A lysine on a helix stands out in the binding site of this target, a bacterial GIY-YIG domain-containing protein. Hydrophobic side chains share its helix, and nearby strands carry both positive and negative charges. The binder is an antibody Fv. All structures and outcomes here are computed predictions, not measurements.

Target: MDKSAIKKAYKHTKQPMGVYRIRNSQNDKVFIGFATDLPARFNRHKAELKFGSHRNSELQGIWNSFGESAFEFEILDVLDHEKNTQASPVEELHVLAEMWFQKLKKTGDSIVYLKNG

Starting design: VH: EVQLQESGPSLVKPSQTLSLTCSVTGDSSTRYYWSWIRKFPGNKLEYMGYIYLGRLTYYHPSLKSRISITRDTSKNQYYLQLNSVTTEDTATYYCASDPLDVWGAGTTVTVSS VL: DIVLTQSPATLSVTPGDSVSLSCRASQSVRKLLHWYQQKSHESPRLLIKYISRLDSGIPSRFSGSGSGTDFTLSINSVETEDFGMYFCQQDRTKQQTFGGGTKLEIK

Modelled complex:
């Protein structure tokens, strides 16, 4: 398979979109977010946290204090976006993430919603 | 306070479509998450799926090709449609609201020739 | 999917006895484990949410405990109205699942 065919095949591969959480195993702090490309979003978080440039100062602070090995990145839900919907994928992801945020908040855990991912 | 009641046929022939209605009465203004659950003979419960905010749906993978959950806001009703039924779809069907704290009374559906 | 295994399948007791019902998950459900009661010819009734939080109006003789994959519903001094089926349920995933149930019956 030539390089052009490989690149074309990758473009047809859907990346999972959905809702995720970042959890520190050393405390009960949980961060909830969403992404149109979950693997890419996890990689971005990890890269920014390792570099010390993460926009969420609370998450960066906890990362610096406990280190990478204390953190878990977990997909909570995958959005099956249908072409016939009136809503954009981002609008539907926001609705789904809000649903999960409210569900998890009722457990009594300390939950932070990362509204822009 | 909210109340749910299922309605529809009690007998459906194989290969036909099962259609059930969940009628909602009382104050449902804080309820956005509506589910269908069924109980098979032998007391096994199966979560079939939900509709959230009247537009975002989830369906059990084994049912995904033949199930539909929809809403009519003007009638305050939610609907279950299950296509191509077999005798294995014989069950008591319930509608329920988030977080499954309010259930309808249930309606028993037999699939038989 | 996450399989919930309940034991025992049947528990025969005399009113006044204290009992415990087990629910084991094939994967961690964290805190998203709930308990329901279903009496004959009735719909399921939510008893306990998030492992240990009693739903409104549920008698204090019911309690829940556990963590991760192993969970227990306890009834202190069973009353005659408590006989029926008990189910655990998880909503950690959007493919929600129920346990197979425990029948609590009069001895």
């Amino acid at each position: 398979m030539d390089k052009s065919a490989i690149k074309k095949a990758y473009k047809h591969t859907k990346q999972p979109m959905g809702v995720y959480r970042i959890r520190n195993s050393q405390n009960d702090k949980v961060f909830i977010g969403f992404a149109t490309d979950l693997p890419a979003r996890f990689n971005r978080h990890k890269a920014e946290l390792k570099f010390g440039s993460h926009r969420n100062s609370e998450l960066q602070g906890i990362w610096n204090s406990f280190g990478e090995s204390a953190f878990e990145f977990e997909i909570l839900d995958v959005l099956d976006h249908e072409k016939n919907t009136q809503a954009s994928p981002v609008e539907e992801l926001h609705v789904l993430a809000e649903m999960w945020f409210q569900k998890l908040k009722k457990t009594g855990d300390s939950i932070v919603y990362l509204k822009n991912g | 306070e909210v109340q749910l009641q299922e309605s529809g046929p009690s007998l459906v022939k194989p290969s036909q479509t099962l259609s059930l209605t969940c009628s909602v009465t009382g104050d449902s203004s804080t309820r956005y998450y509506w589910s269908w659950i069924r109980k098979f003979p032998g007391n096994k419960l199966e979560y079939m799926g939900y509709i959230y905010l009247g537009r975002l749906t989830y369906y059990h993978p084994s049912l995904k090709s033949r199930i539909s959950i929809t809403r009519d806001t003007s009638k305050n009703q939610y609907y279950l449609q299950l296509n191509s039924v077999t005798t294995e779809d014989t069950a008591t069907y319930y509608c329920a609201s988030d977080p499954l704290d309010v259930w309808g009374a249930g309606t028993t559906v037999t699939v038989s020739s | 999917d996450i399989v919930l295994t309940q034991s025992p399948a049947t528990l025969s007791v005399t009113p006044g006895d204290s009992v415990s019902l087990s629910c084991r998950a094939s994967q961690s459900v964290r805190k998203l484990l709930h308990w329901y009661q279903q009496k004959s010819h009735e719909s399921p009734r939510l008893l306990i949410k998030y492992i240990s939080r009693l739903d409104s109006g549920i008698p204090s003789r019911f309690s829940g405990s556990g963590s991760g994959t192993d969970f227990t519903l306890s009834i202190n001094s069973v009353e005659t109205e408590d006989f029926g089926m008990y189910f655990c349920q998880q909503d950690r995933t959007k493919q929600q699942t129920f346990g197979g149930g425990t029948k609590l019956e009069i001895k």

Numbering runs sequentially along each chain. Binder residues are marked VH or VL, and unmarked residues are the target's.

In the starting design, the first lead, that lysine, Lys103, meets VL Asp91 and VL Leu32. VH Tyr33, VH Tyr50 and VH Tyr52 gather around Met99, while VL Arg92 pairs with Glu74 and VL Lys94 with Asp77.

## Variant 1

Q: How would binding shift with VH Y50N/Y52W and VL D91S?

A: It is predicted to weaken greatly. The edits replace two tyrosines resting on Met99 and remove the charge paired with Lys103. The variant cannot be placed reliably on the target, so the cause stays uncertain.

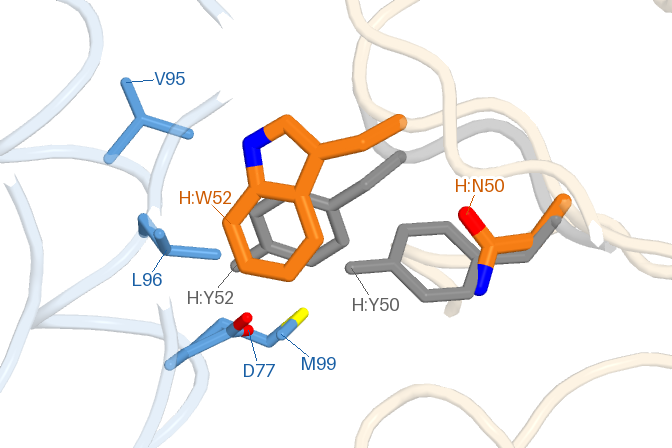
VH Y50N/Y52W is overlaid on the earlier pose near Val95 and Met99, with old side chains gray, new ones orange and target residues blue. Only one of the repeated predictions is pictured each time, with dashes for its possible hydrogen bonds; the text counts only contacts that most of the models share.

## Variant 2

Q: Does VL L32M/Y50W/D91Y hold the target more firmly than the current lead does?

A: No, far less firmly in the prediction. The original residues contact Lys103, Leu104, Lys106 and Thr107. Larger rings and a lost negative charge may suit this lysine-rich stretch poorly, but no dependable pose emerges to confirm that.

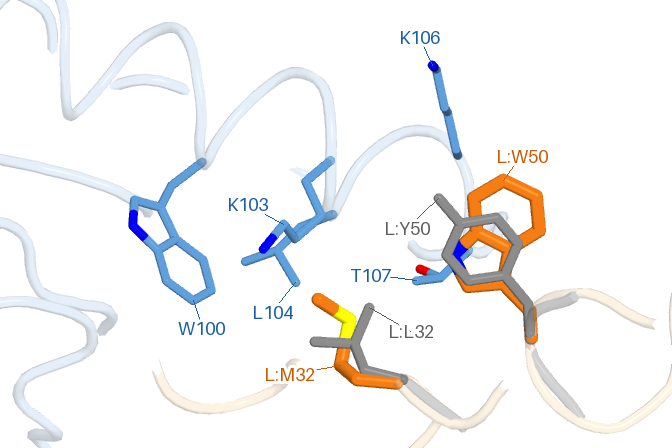
VL L32M/Y50W is overlaid on the earlier pose near Lys103, Lys106 and Thr107.

## Variant 3

Q: What's the verdict on VH L56P with VL L32F/R92E?

A: Unfavorable: weaker predicted binding. VH Pro56 gives up the leucine's hydrophobic contact with Val95 and Leu96. VL Phe32 additionally reaches Thr107, and VL Glu92 pairs with Arg21 instead of Glu74. These gains apparently fail to cover the losses.

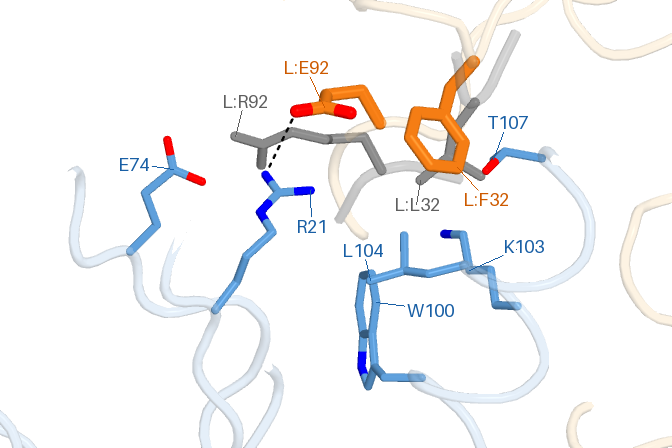
VL L32F/R92E is shown with Arg21, Glu74, Lys103 and Thr107.

## Variant 4

Q: What would you expect from VL D91E?

A: Expect stronger binding, making this the current lead. The backbone hydrogen bond to Lys103 persists, while the salt bridge gives way to packing against that lysine. Glutamate's extra methylene probably fits the long lysine side chain better.

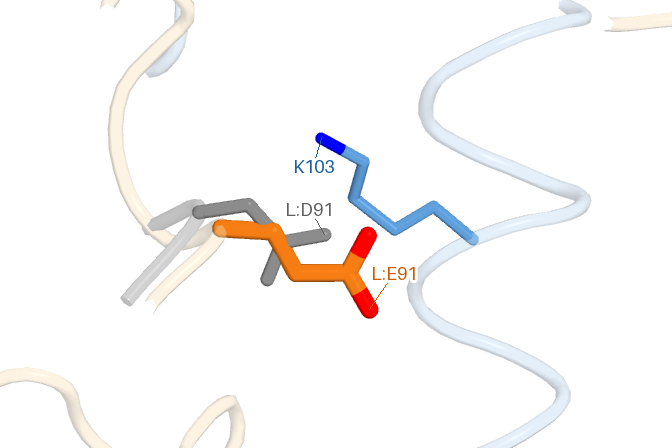
VL D91E is shown beside Lys103.

## Variant 5

Q: Is VH R31N with VL R30H/K94R enhancing, neutral or detrimental for affinity?

A: Enhancing, as modelled, and all three edits carry forward. VL Arg30 pairs with Glu72 and Glu74 but sits close to the positive Arg21 and Arg23. Histidine hydrogen-bonds to Arg21 and Glu74, plausibly with less repulsion. VL Arg94 keeps the links to Asp77 and the Val78 backbone and adds contact with Met99. VH position 31 makes no lasting contact either way, and VH Lys64 loses its salt bridge to Asp80. No single edit can take the credit.

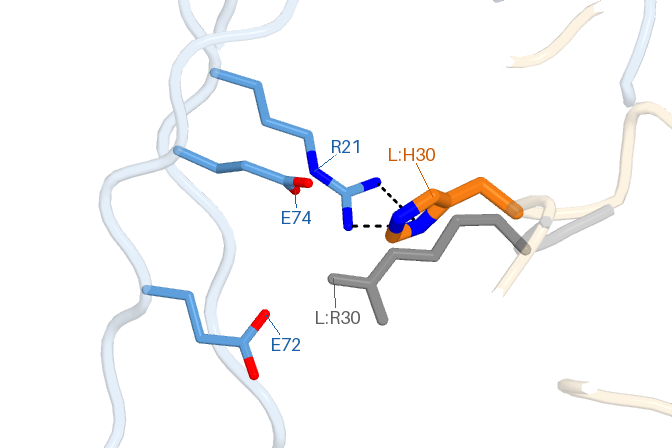
VL R30H is shown with Arg21, Glu72 and Glu74.

## Variant 6

Q: Is VL L32Y an upgrade or a downgrade?

A: A large predicted downgrade. Tyrosine touches Lys103 and Thr107 just as leucine does, and VL Glu91 even gains a salt bridge to Lys103. The contacts do not explain the drop.

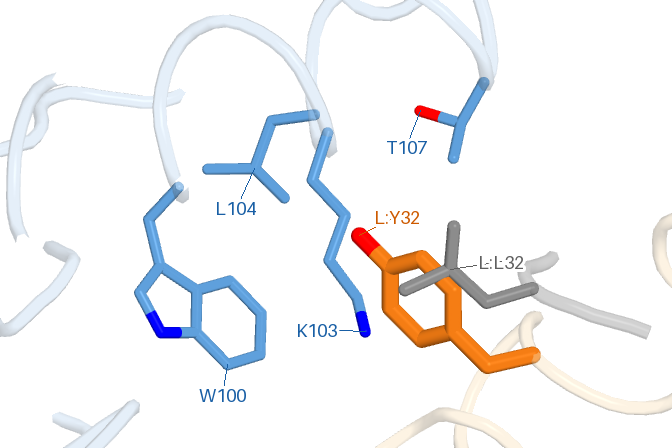
VL L32Y is shown with Trp100, Lys103, Leu104 and Thr107.

## Variant 7

Q: How would binding shift with VH Y32E and VL H30R/R92Y?

A: It is expected to weaken. VL Arg30 brings positive charge back beside Arg21 and Arg23 and lacks the histidine's hydrogen bonds. VL Tyr92 bonds to Arg21 but surrenders the Glu74 salt bridge and Leu76 contact. VH position 32 stays unengaged, so leaving Glu74 without these partners is a plausible cause.

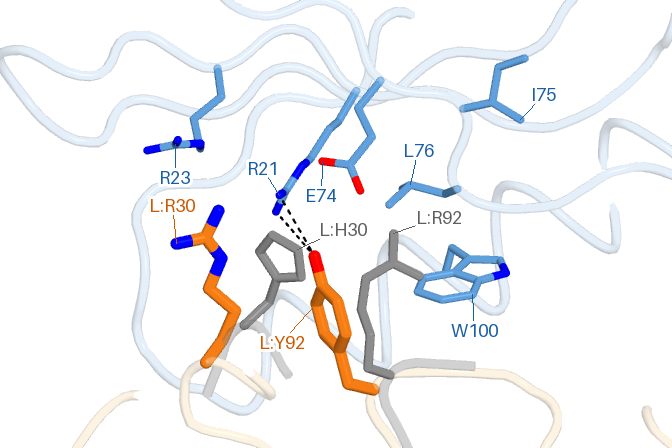
VL H30R/R92Y is shown with Arg21, Arg23, Glu74 and Leu76.

## Variant 8

Q: Does VL H30R/E91D/R94K bind more firmly than the current lead?

A: No, less firmly, by prediction. These edits restore the starting VL. VL Arg30 regains its salt bridges but again faces like charges, VL Lys94 no longer reaches Met99, and VL Leu32 slips off Lys103, although VL Asp91 stays on it. VH Lys64 recovers its bridge to Asp80, which is evidently not enough.

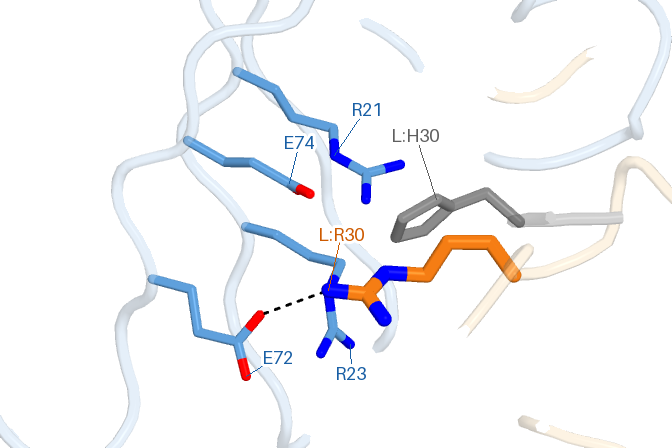
VL H30R is shown with Arg21, Arg23, Glu72 and Glu74.

## Variant 9

Q: What's the verdict on VH Y52A/P99A with VL R92A?

A: Unfavorable: computed binding weakens. VH Ala52 only grazes Met99, where tyrosine covers both it and Val95, and VL Ala92 cannot pair with Glu74. VH position 99 has no stable contact before or after. The lost contacts probably outweigh new ones from VH Tyr32 to Gln102 and VL Glu91 to Lys103.

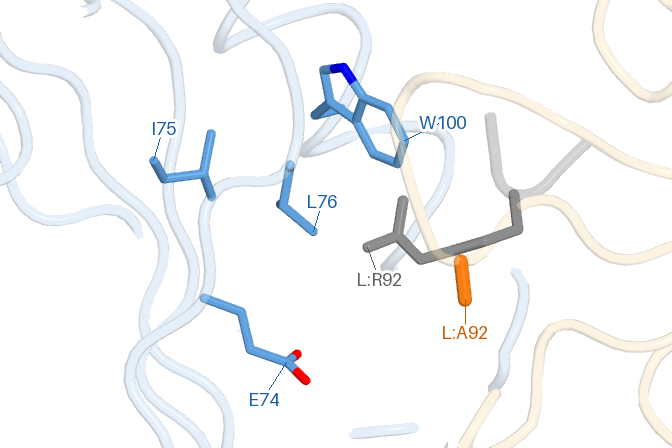
VL R92A is shown with Glu74, Ile75, Leu76 and Trp100.

## Variant 10

Q: What would you expect from VL R92K?

A: Expect weaker binding. Arginine pairs with Glu74 and lies against Leu76, whereas lysine merely brushes Glu74 and Trp100. Since the charge is unchanged, arginine's reach and flat guanidinium group seem to matter.

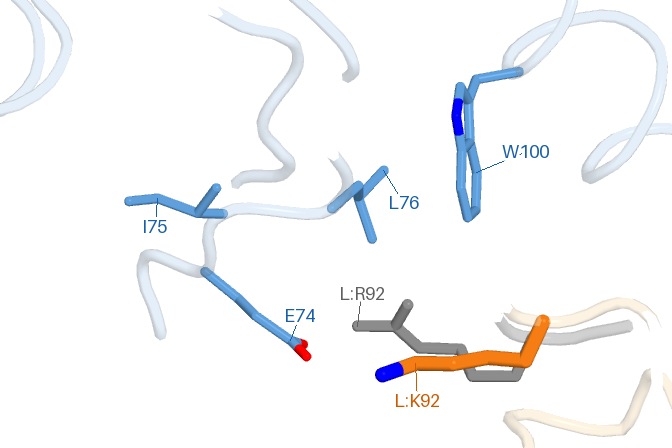
VL R92K is shown with Glu74, Leu76 and Trp100.

## Variant 11

Q: Is VH Y32V/Y50S/D98E enhancing, neutral or detrimental?

A: Enhancing for predicted affinity, so it becomes the current lead. Yet VH Ser50 drops the tyrosine's contact with Met99, VH Glu98 drops the aspartate's bridge to Lys106, and VH position 32 remains unengaged. VL Glu91 gains a salt bridge to Lys103, but that also happens in variants 6 and 9, so the contacts leave the improvement largely unexplained.

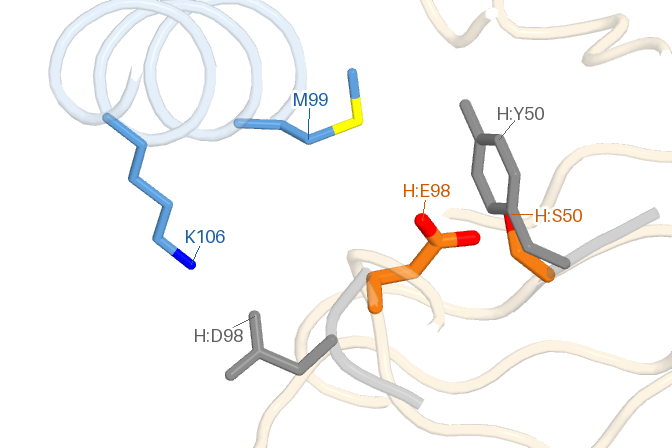
VH Y50S/D98E is shown with Met99 and Lys106.

## Variant 12

Q: Is VH Y33I with VL L32Y/E91D an upgrade or a downgrade?

A: A predicted downgrade. VH Ile33 keeps Met99 and adds Lys103, while VL Tyr32 leaves Lys103 for Arg21 and Leu104. VL Asp91 retains the salt bridge but loses the backbone hydrogen bond. VH gains contacts elsewhere as VL loses several with Lys106 and Thr107, suggesting a looser VL grip on the helix end.

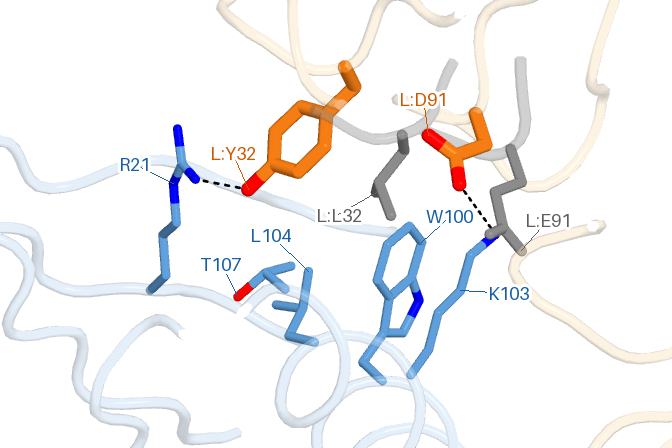
VL L32Y/E91D is shown with Arg21, Lys103 and Leu104.

## Variant 13

Q: How would binding shift with VH P99V and VL H30S/E91N?

A: It is predicted to weaken sharply. VL Ser30 appears too short to link Arg21 and Glu74, and neutral VL Asn91 keeps only the backbone hydrogen bond to Lys103. VH Val99 loses the proline's faint touch on Lys106. New VH contacts along the helix apparently do not compensate.

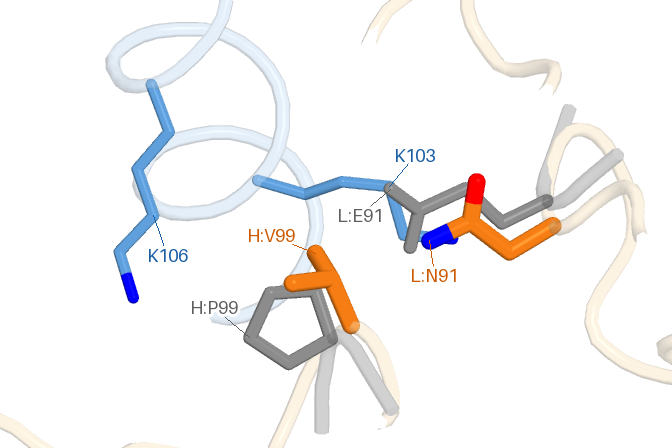
VL E91N and VH P99V are shown with Lys103 and Lys106.

## Variant 14

Q: Does VH L53I with VL L32I/Y50V hold the target more firmly than the current lead does?

A: No, much less firmly, as modelled. VH Ile53 settles onto Val95, but VL Ile32 loses Lys103, and VL Val50 keeps Thr107 without Lys106. VL Arg94 also loses its bond to Val78. Side chains that branch near the backbone may cover these lysines poorly.

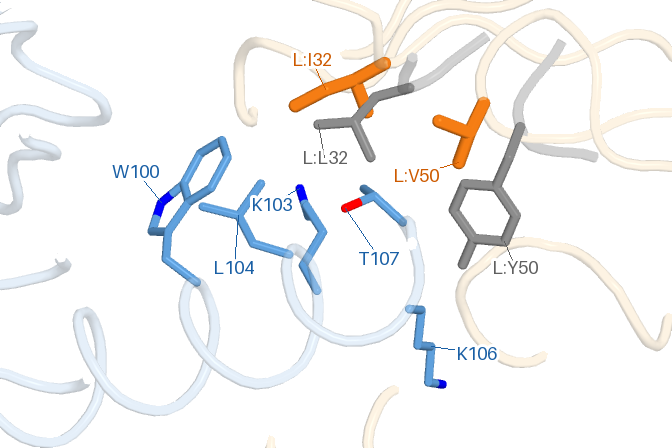
VL L32I/Y50V is shown with Lys103, Leu104, Lys106 and Thr107.

## Variant 15

Q: What's the verdict on VH E98D with VL R92Y/R94K?

A: Very unfavorable: far weaker predicted binding. VL Tyr92 hydrogen-bonds to Arg21 and Glu74, but lacks the salt bridge and the bonds that arginine now makes to the Ile75 and Leu76 backbone. VL Lys94 keeps Asp77 but loses Leu96 and Met99, and VH Asp98 scarcely reaches Lys106. The binder also shifts, and VH Tyr33 leaves Met99 and VH Tyr52 leaves Val95.

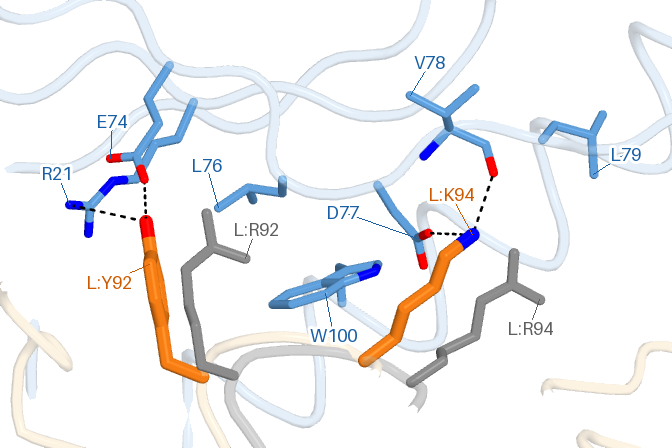
VL R92Y/R94K is shown with Arg21, Glu74, Leu76 and Asp77.

## Variant 16

Q: What would you expect from VH R55F with VL E91Q/R94E?

A: Expect much weaker binding. VL Glu94 puts a negative charge beside Asp77, replacing attraction with likely repulsion, and loses the Val78 bond. VL Gln91 retains only the backbone hydrogen bond to Lys103. Closer contact between VH Phe55 and Val95 seems too little to offset this.

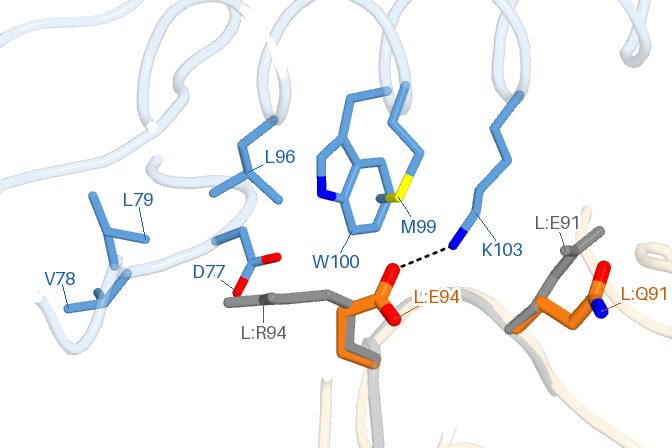
VL E91Q/R94E is shown with Asp77, Val78, Met99 and Lys103.

## What the target wants

The best design is variant 11, combining VH R31N/Y32V/Y50S/D98E with VL R30H/D91E/K94R. It is predicted to bind far better than the start, with a confidently modelled interface.

Final design: VH: EVQLQESGPSLVKPSQTLSLTCSVTGDSSTNVYWSWIRKFPGNKLEYMGSIYLGRLTYYHPSLKSRISITRDTSKNQYYLQLNSVTTEDTATYYCASEPLDVWGAGTTVTVSS VL: DIVLTQSPATLSVTPGDSVSLSCRASQSVHKLLHWYQQKSHESPRLLIKYISRLDSGIPSRFSGSGSGTDFTLSINSVETEDFGMYFCQQERTRQQTFGGGTKLEIK

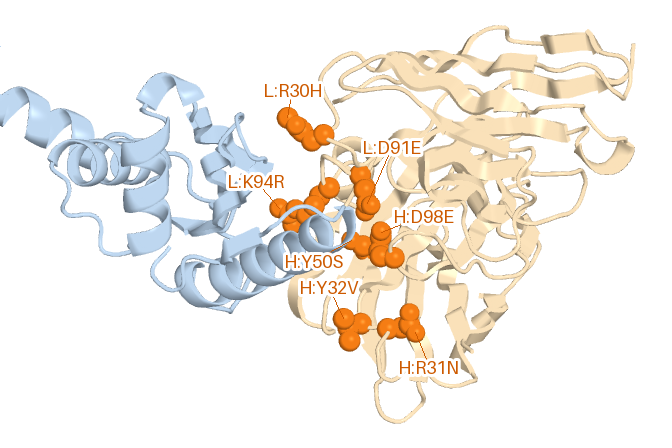
The final complex shows the target in pale blue, the binder in pale orange and side chains changed from the start as orange spheres.

Around Lys103, the predictions favor glutamate at VL 91 and leucine at VL 32. At VL 92 they favor arginine, which engages Glu74 and the neighboring backbone. Single edits support these three choices.

Grouped edits suggest histidine at VL 30, linking Arg21 and Glu74, and arginine at VL 94, pairing with Asp77 while lying against Leu96 and Met99. The favored design also keeps VH Tyr33, VH Tyr52 and VH Leu56 on the hydrophobic patch of Val95, Leu96 and Met99. VL Tyr50 and VL Arg53 hold the helix end, and VL Lys31 pairs with Asp109.

The predictions argue against tyrosine at VL 32 and even lysine at VL 92. Less directly, they disfavor a neutral residue at VL 91, arginine at VL 30 beside the target's arginines, and an acid at VL 94 facing Asp77.